# Mutating a nanobody against a bacterial acetyltransferase

One tyrosine, the last of three in a row along a strand, lies at the heart of this site on a bacterial GCN5 family acetyltransferase. Acidic residues dot the helices and loops around it. The binder is a 118-residue nanobody.

Target sequence: MTTSPYPIAISPDQVGEYPALTKSGGGYFYDDVLEYRVWVHPHAGGEDLHDGDDYYYAFATFEDAAECSNETPGAEQPLVLVRQFESINEPSPGVFEHYTTERITEWRVEWLADCKRTAASIPDFLKSRAR

Starting nanobody: QVQLQESGGGLVQAGGSLRLSCAASGTTSIINFMGWYRQAPGKERELVAGILRSGSTEYADSVKSRFTISRDNAKNTVYLQMNSLKPEDTAVYYCAARTAGMGRIYYWGQGTQVTVSS

Folding the sequences together gives this model.
Amino acid sequence: MTTSPYPIAISPDQVGEYPALTKSGGGYFYDDVLEYRVWVHPHAGGEDLHDGDDYYYAFATFEDAAECSNETPGAEQPLVLVRQFESINEPSPGVFEHYTTERITEWRVEWLADCKRTAASIPDFLKSRAR
Amino acid sequence: QVQLQESGGGLVQAGGSLRLSCAASGTTSIINFMGWYRQAPGKERELVAGILRSGSTEYADSVKSRFTISRDNAKNTVYLQMNSLKPEDTAVYYCAARTAGMGRIYYWGQGTQVTVSS
Repeated sequence: MTTSPYPIAISPDQVGEYPALTKSGGGYFYDDVLEYRVWVHPHAGGEDLHDGDDYYYAFATFEDAAECSNETPGAEQPLVLVRQFESINEPSPGVFEHYTTERITEWRVEWLADCKRTAASIPDFLKSRAR
Repeated sequence: QVQLQESGGGLVQAGGSLRLSCAASGTTSIINFMGWYRQAPGKERELVAGILRSGSTEYADSVKSRFTISRDNAKNTVYLQMNSLKPEDTAVYYCAARTAGMGRIYYWGQGTQVTVSS
């Protein structure tokens, strides 16, 4: 197995302790990777652990999540839980708003590429879209 | 499915040392916590030491300075080094593993006897 370019969870001791229900959506930039998740679905062949309810396993690394996903019947591809101290909302197409309240969101892992927030990220984004 | 196999138990004189091992097999990618519990006759099972995949450890107060837990994630194996053993450490020691996330599951070994004679 090759080493993933995906960041390791910023607080590995907290893996599995974050809320299951979070906001979905992008917000364009992230501050921290909190954990990787593999959702398992009994209706899609997963083991029934909770009266038919979906559940997930949580991991500090993409590699462990990917291994779990590959070996577990009824499992999705890994997702990633990220923390955003600031984000960009798009309430309608082409309309962008700066959101400054911290939130936790569940992302597709490929969204991590080139999306780590810096001090310039949101200002530059908004400036480029004003054109 | 996860299976746990303990080894290293036995009879030892007070003041001596013993090292327990527990190897996990099966779908081990889902395991986050591994550790040791013990149960003496007529007593409740109690946590002795635990370790997360991250390396973070915890210990029962009664064993803190004497026992050391360690883990080899590549081998899915946890070790308990027990030094300065006392007769009150006599118990059946059980390896335990637990998943992380929603829908957490514990897995247990069959237990290994540790007997500390005075």

Every structure and outcome here is computed, and no affinity has been measured. Numbering runs sequentially along each chain, without an antibody numbering scheme. Mutations are always in the nanobody, and each design is built on and compared with the baseline, the best design so far.

1. Ser29 rests against target Glu67 and Cys68 and hydrogen-bonds to Glu71. Ser54 hydrogen-bonds to target Asp13, which Ser56 grazes. Do Ser29→Met, Ser54→Arg and Ser56→Asp together raise, lower or preserve binding? Prediction: They lower it sharply. The nanobody cannot be placed reliably, and no single mutation can be blamed.

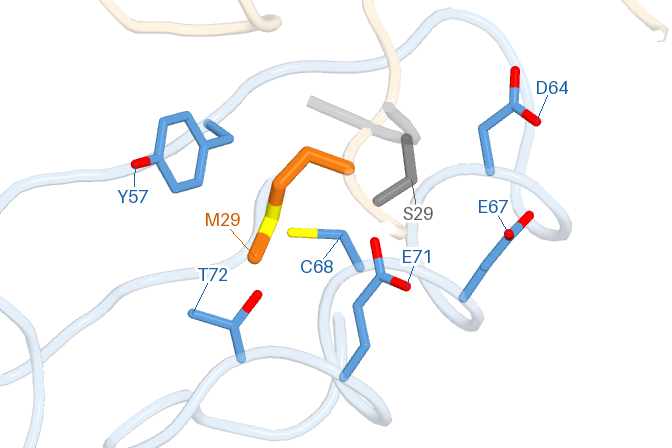
Ser29→Met, overlaid on the starting pose near target Glu67, Cys68 and Glu71, with the old side chain gray, the new one orange and target residues blue. Here and below, any dashes link polar atoms that lie close in one sampled model; the discussion ignores those that don't recur across predictions.

2. Ser54 bonds to target Asp13, Gly103 brushes target His50, and Ile105 leans on target Leu49. Would Ser54→Ala, Gly103→Ala and Ile105→Thr bind better or worse? Prediction: Much worse. No trustworthy pose emerges. Removing a hydroxyl and shrinking a hydrophobic side chain could both contribute.

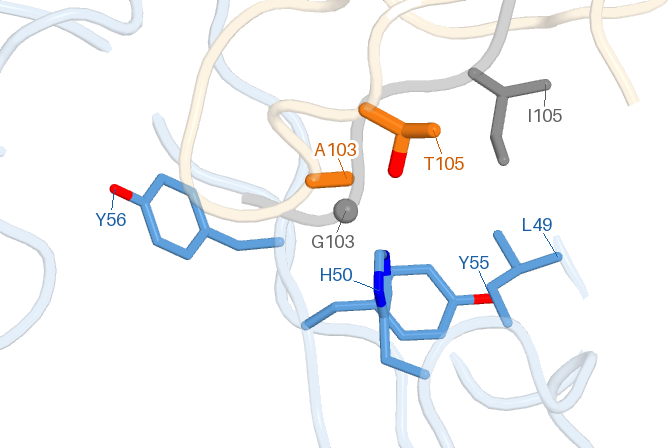
Gly103→Ala and Ile105→Thr beside target Leu49, His50 and Tyr55.

3. In CDR2, Leu52 and Ser56 graze target Asp13, flanking the bond from Ser54. With Leu52→Glu, Ser54→Thr and Ser56→Lys, does binding drop? Prediction: Yes, steeply. Lys56 forms a salt bridge with Asp13, but Glu52 brings a negative charge close to it, and Thr54 loses the hydrogen bond. Those costs may outweigh the new bridge.

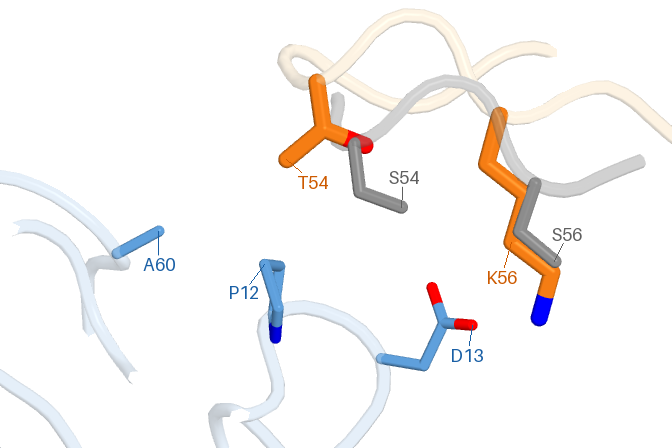
Ser54→Thr and Ser56→Lys near target Pro12, Asp13 and Ala60.

4. Suppose Ser54→Arg alone replaces the serine bonded to target Asp13. Is this a poorer binder? Prediction: Yes, a far poorer one. Arg54 lies against target Thr61 with no salt bridge, and the nanobody's Arg104 loses its hydrogen bond to the backbone of target Gly16. In this setting, arginine seems to give up polar contacts without replacing them.

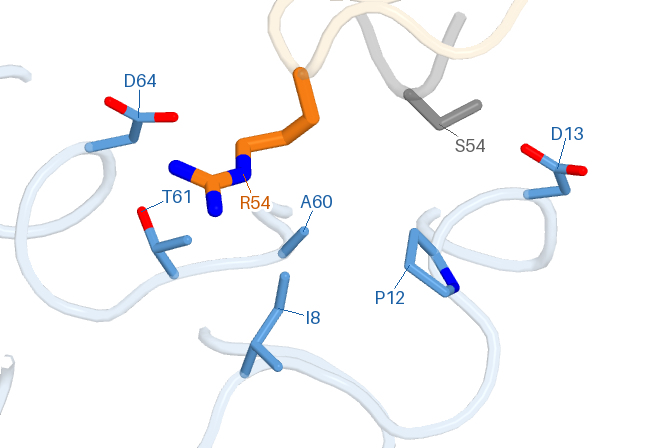
Ser54→Arg among target Asp13, Thr61 and Asp64.

5. Thr99, in CDR3, sits against target Tyr57. Does the Thr99→Ser variant hold on as well as before? Prediction: No, less well. Serine still touches the tyrosine, but it lacks threonine's methyl group and probably covers the ring less fully.

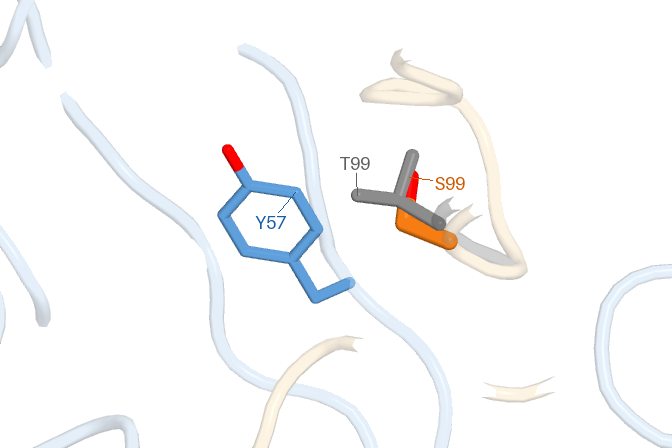
Thr99→Ser next to target Tyr57.

6. Met102 touches target Ala20, Trp39, Tyr55 and Tyr56, and its backbone pairs with that of Tyr56. Does Met102→Leu give better affinity? Prediction: Yes, better affinity. Leucine keeps the backbone bond and the contacts with Trp39 and Tyr56. It touches fewer residues, so the gain may come from a less flexible hydrophobic side chain fitting the aromatic surface. Leu102 joins the baseline.

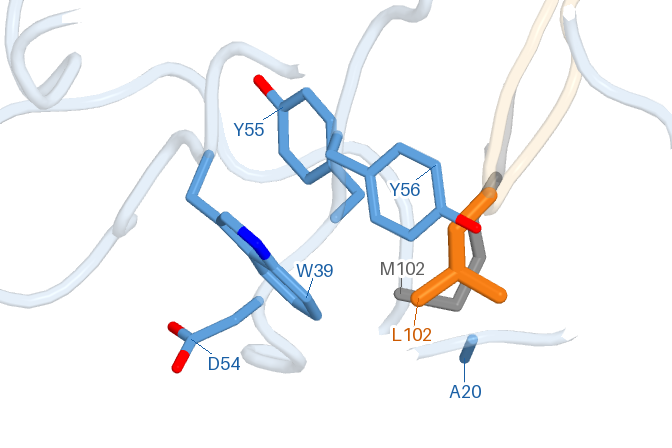
Met102→Leu among target Ala20, Trp39, Tyr55 and Tyr56.

7. Ile30, in CDR1, also presses on target Tyr57. Does Ile30→Arg raise, lower or preserve binding? Prediction: It lowers it. Arginine keeps the contact and adds a hydrogen bond to Tyr57, yet a long, charged side chain apparently suits this spot less than a compact, nonpolar one.

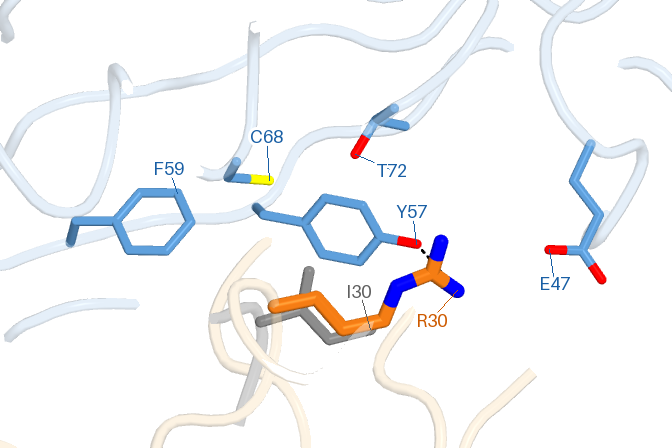
Ile30→Arg near target Tyr57, Phe59 and Cys68.

8. With Leu102 in place, Ser54 still bonds to target Asp13. Is Ser54→Arg better or worse on this baseline? Prediction: Worse, by a wide margin. Arginine merely skims target Pro12, and the nanobody's Ala100 loses contact with target Val15. Again, the charge finds no partner to make up for the lost bond.

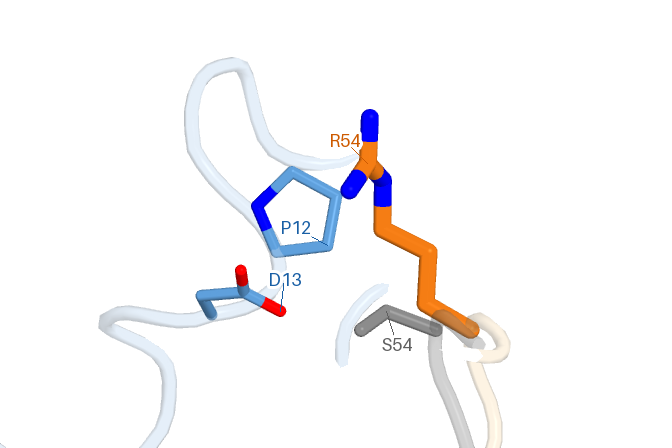
Ser54→Arg beside target Pro12 and Asp13.

9. The backbone of Gly103 now hydrogen-bonds to target His50. Does binding drop with Gly103→Leu? Prediction: No, it holds steady. Leucine trades that bond for packing against target Leu49 and Tyr55, and Leu52 settles onto target Asp13. Meanwhile, Leu102 leaves target Trp39 and Arg104 loses its bond to target Gly16. Gains and losses seem to cancel, and glycine stays.

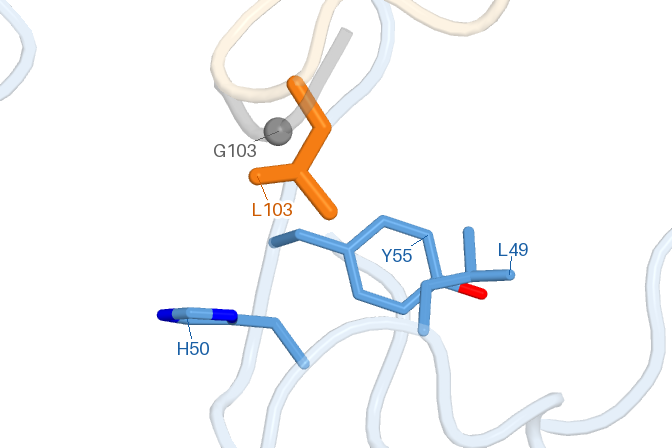
Gly103→Leu near target Leu49, His50 and Tyr55.

10. Suppose Ser54→Asn puts an amide where serine bonds to target Asp13. Is this a poorer binder? Prediction: Yes, much poorer. Asparagine keeps a hydrogen bond to Asp13 and adds contact with target Pro12, so the contacts do not explain the loss.

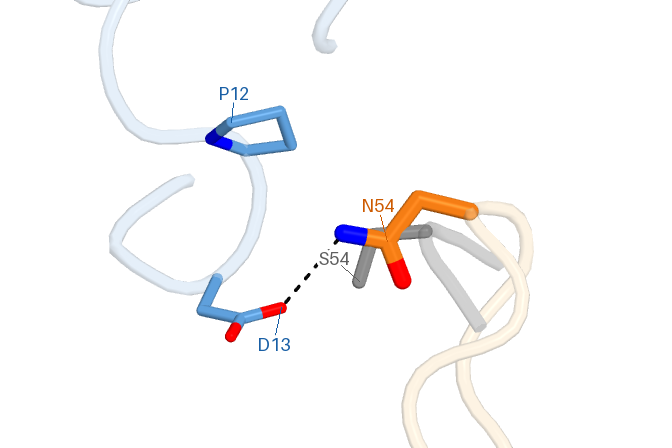
Ser54→Asn beside target Pro12 and Asp13.

11. Ile30 meets target Tyr57, Ser56 grazes target Asp13, and Leu102 lies against target Trp39 and Tyr56. With Ile30→Leu, Ser56→Gly and Leu102→Lys, does the nanobody hold on as well? Prediction: No, it holds on less well. Those contacts survive and Leu30 also reaches target Cys68, but Ser29 loses its bond to target Glu71. Placing lysine's charge among aromatic rings may be costly, though its effect is not isolated.

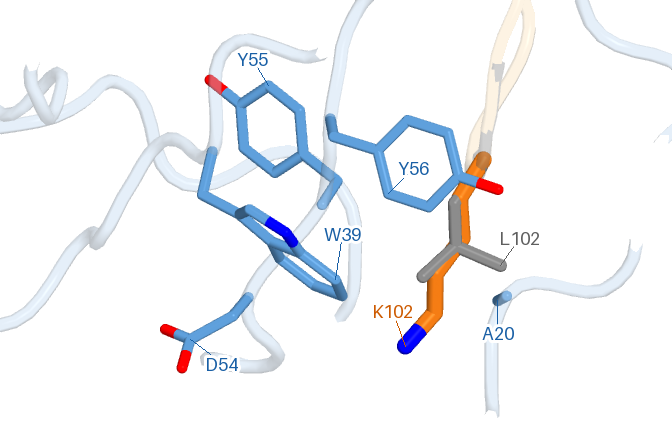
Leu102→Lys among target Trp39, Tyr55 and Tyr56.

12. Gly103 offers target His50 only a backbone hydrogen bond. Does Gly103→Tyr give better affinity? Prediction: Yes, affinity improves. Tyrosine spreads across target Leu49, His50 and Tyr55. The shifts elsewhere match those with leucine here, so the broad ring and its extra packing on His50 probably make the difference. Tyr103 is carried forward.

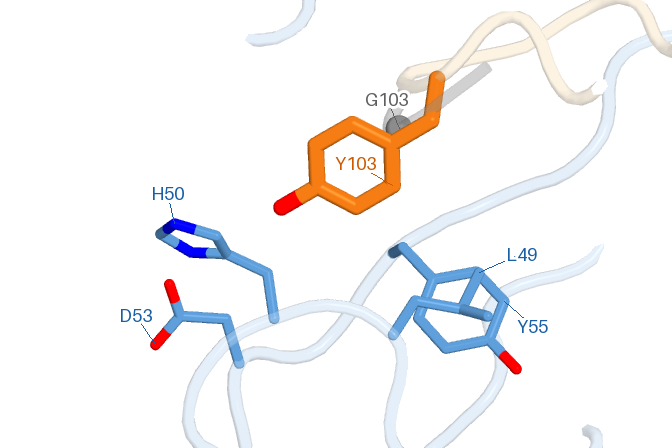
Gly103→Tyr near target Leu49, His50, Asp53 and Tyr55.

13. Tyr103 now covers target Leu49, His50 and Tyr55. Does Tyr103→Arg raise, lower or preserve binding? Prediction: It lowers it. Arginine forms a salt bridge with target Asp53 but lets go of Leu49, while Ser29 loses target Cys68 and its bond to Glu71. Despite some new packing elsewhere, the bridge seems a poor exchange for the ring.

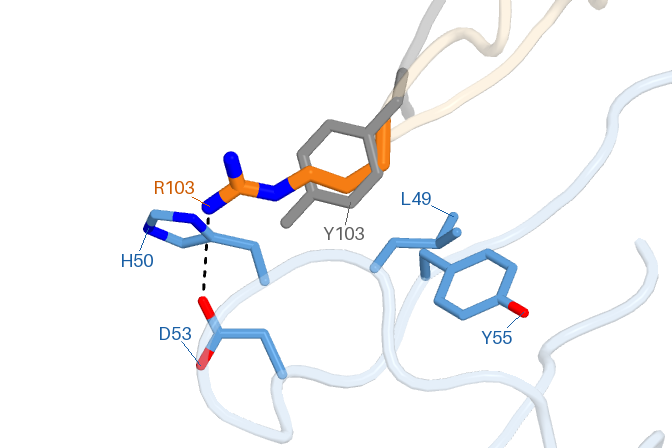
Tyr103→Arg near target Leu49, His50, Asp53 and Tyr55.

14. Ile30 rests on target Tyr57, while Leu52 touches target Asp13 and Ser54 bonds to it. Would Ile30→Val, Leu52→Ile and Ser54→Arg bind better or worse? Prediction: Better. Val30 and Ile52 keep their partners, and Arg54 lies along target Ala60 and Thr61 to form a salt bridge with Asp64. The nanobody's Arg53 gains a bridge to target Glu67, and the Ser56 backbone bonds to Asp13. The accompanying mutations, or Tyr103, may let CDR2 sit differently, but none can take sole credit. All three mutations enter the baseline.

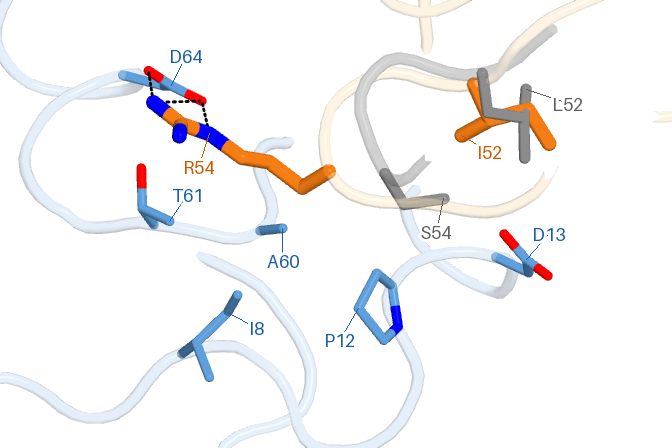
Ser54→Arg and Leu52→Ile near target Asp13, Ala60, Thr61 and Asp64.

15. Ser56 now bonds to target Asp13 through both backbone and side chain. Does binding drop with Ser56→Glu? Prediction: Yes, it drops a long way. Both bonds disappear, as does the bridge from Arg53 to target Glu67. Repulsion between glutamate and Asp13 likely unsettles the loop.

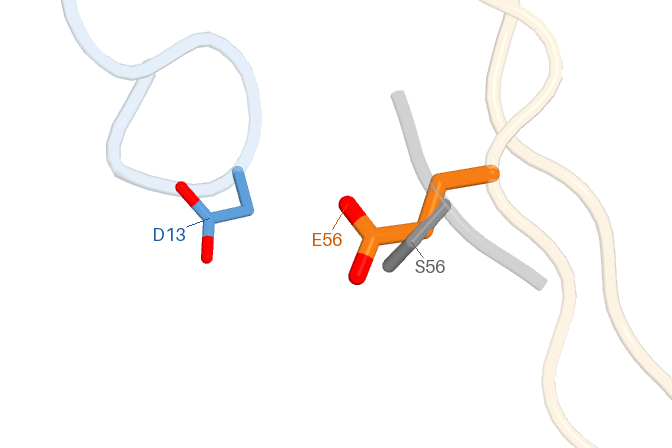
Ser56→Glu next to target Asp13.

16. Gly101 lightly touches target Gly16, Tyr56, Tyr57 and Ala58. Suppose Gly101→Glu is present: is this a poorer binder? Prediction: Yes, a far poorer one. No dependable pose is found. There is probably little room for glutamate so close to the strand, and target Glu17 may repel it.

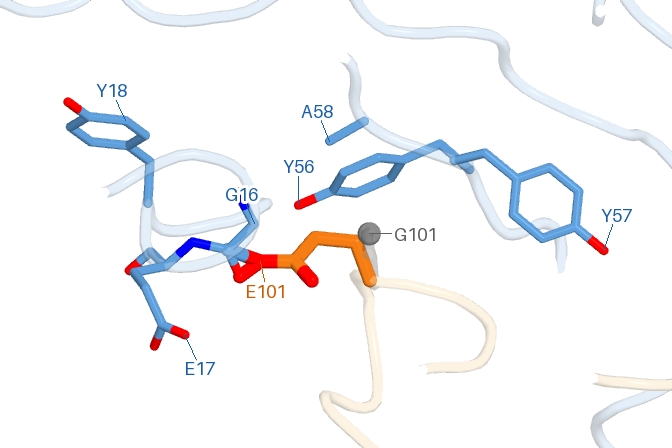
Gly101→Glu among target Gly16, Glu17, Tyr56, Tyr57 and Ala58.

Design 14 is the best overall, carrying Ile30→Val, Leu52→Ile, Ser54→Arg, Met102→Leu and Gly103→Tyr. It is predicted to bind far better than the starting nanobody, with a confidently modelled interface.

Final nanobody: QVQLQESGGGLVQAGGSLRLSCAASGTTSVINFMGWYRQAPGKERELVAGIIRRGSTEYADSVKSRFTISRDNAKNTVYLQMNSLKPEDTAVYYCAARTAGLYRIYYWGQGTQVTVSS

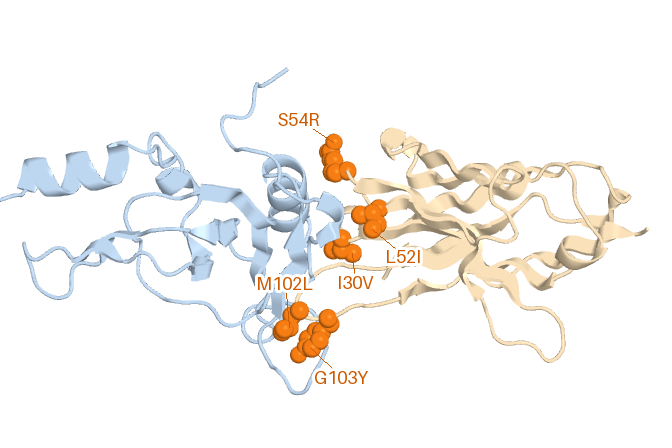
The final complex, with the target pale blue, the nanobody pale orange and the side chains that differ from the start as orange spheres.

So what does this target want? Along its tyrosine strand, the predictions favor backbone pairing backed by snug packing. Nanobody Ala100 and Leu102 bond to the backbone of target Ala58 and Tyr56, with glycine retained between them. Leucine suits position 102, and an aromatic ring at 103 covers target Leu49, His50 and Tyr55, with Ile105 alongside. Target Tyr57 is best served by compact, branched side chains: threonine at 99 and valine or isoleucine at 30.

Around the acidic rim, the predictions favor hydrogen-bond donors and well-placed positive charges. Nanobody Ser29 meets target Glu71, Ser56 meets Asp13, Arg104 meets Glu17, and Arg53 and Arg54 engage the helix bearing Asp64 and Glu67. Arginine at 54 is favored only in the combination where it reaches Asp64; in the earlier settings, serine does much better.

The predictions argue against acidic side chains near target Asp13, glutamate at nanobody position 101, and arginine at 30 or 103, even where it adds a hydrogen bond or salt bridge.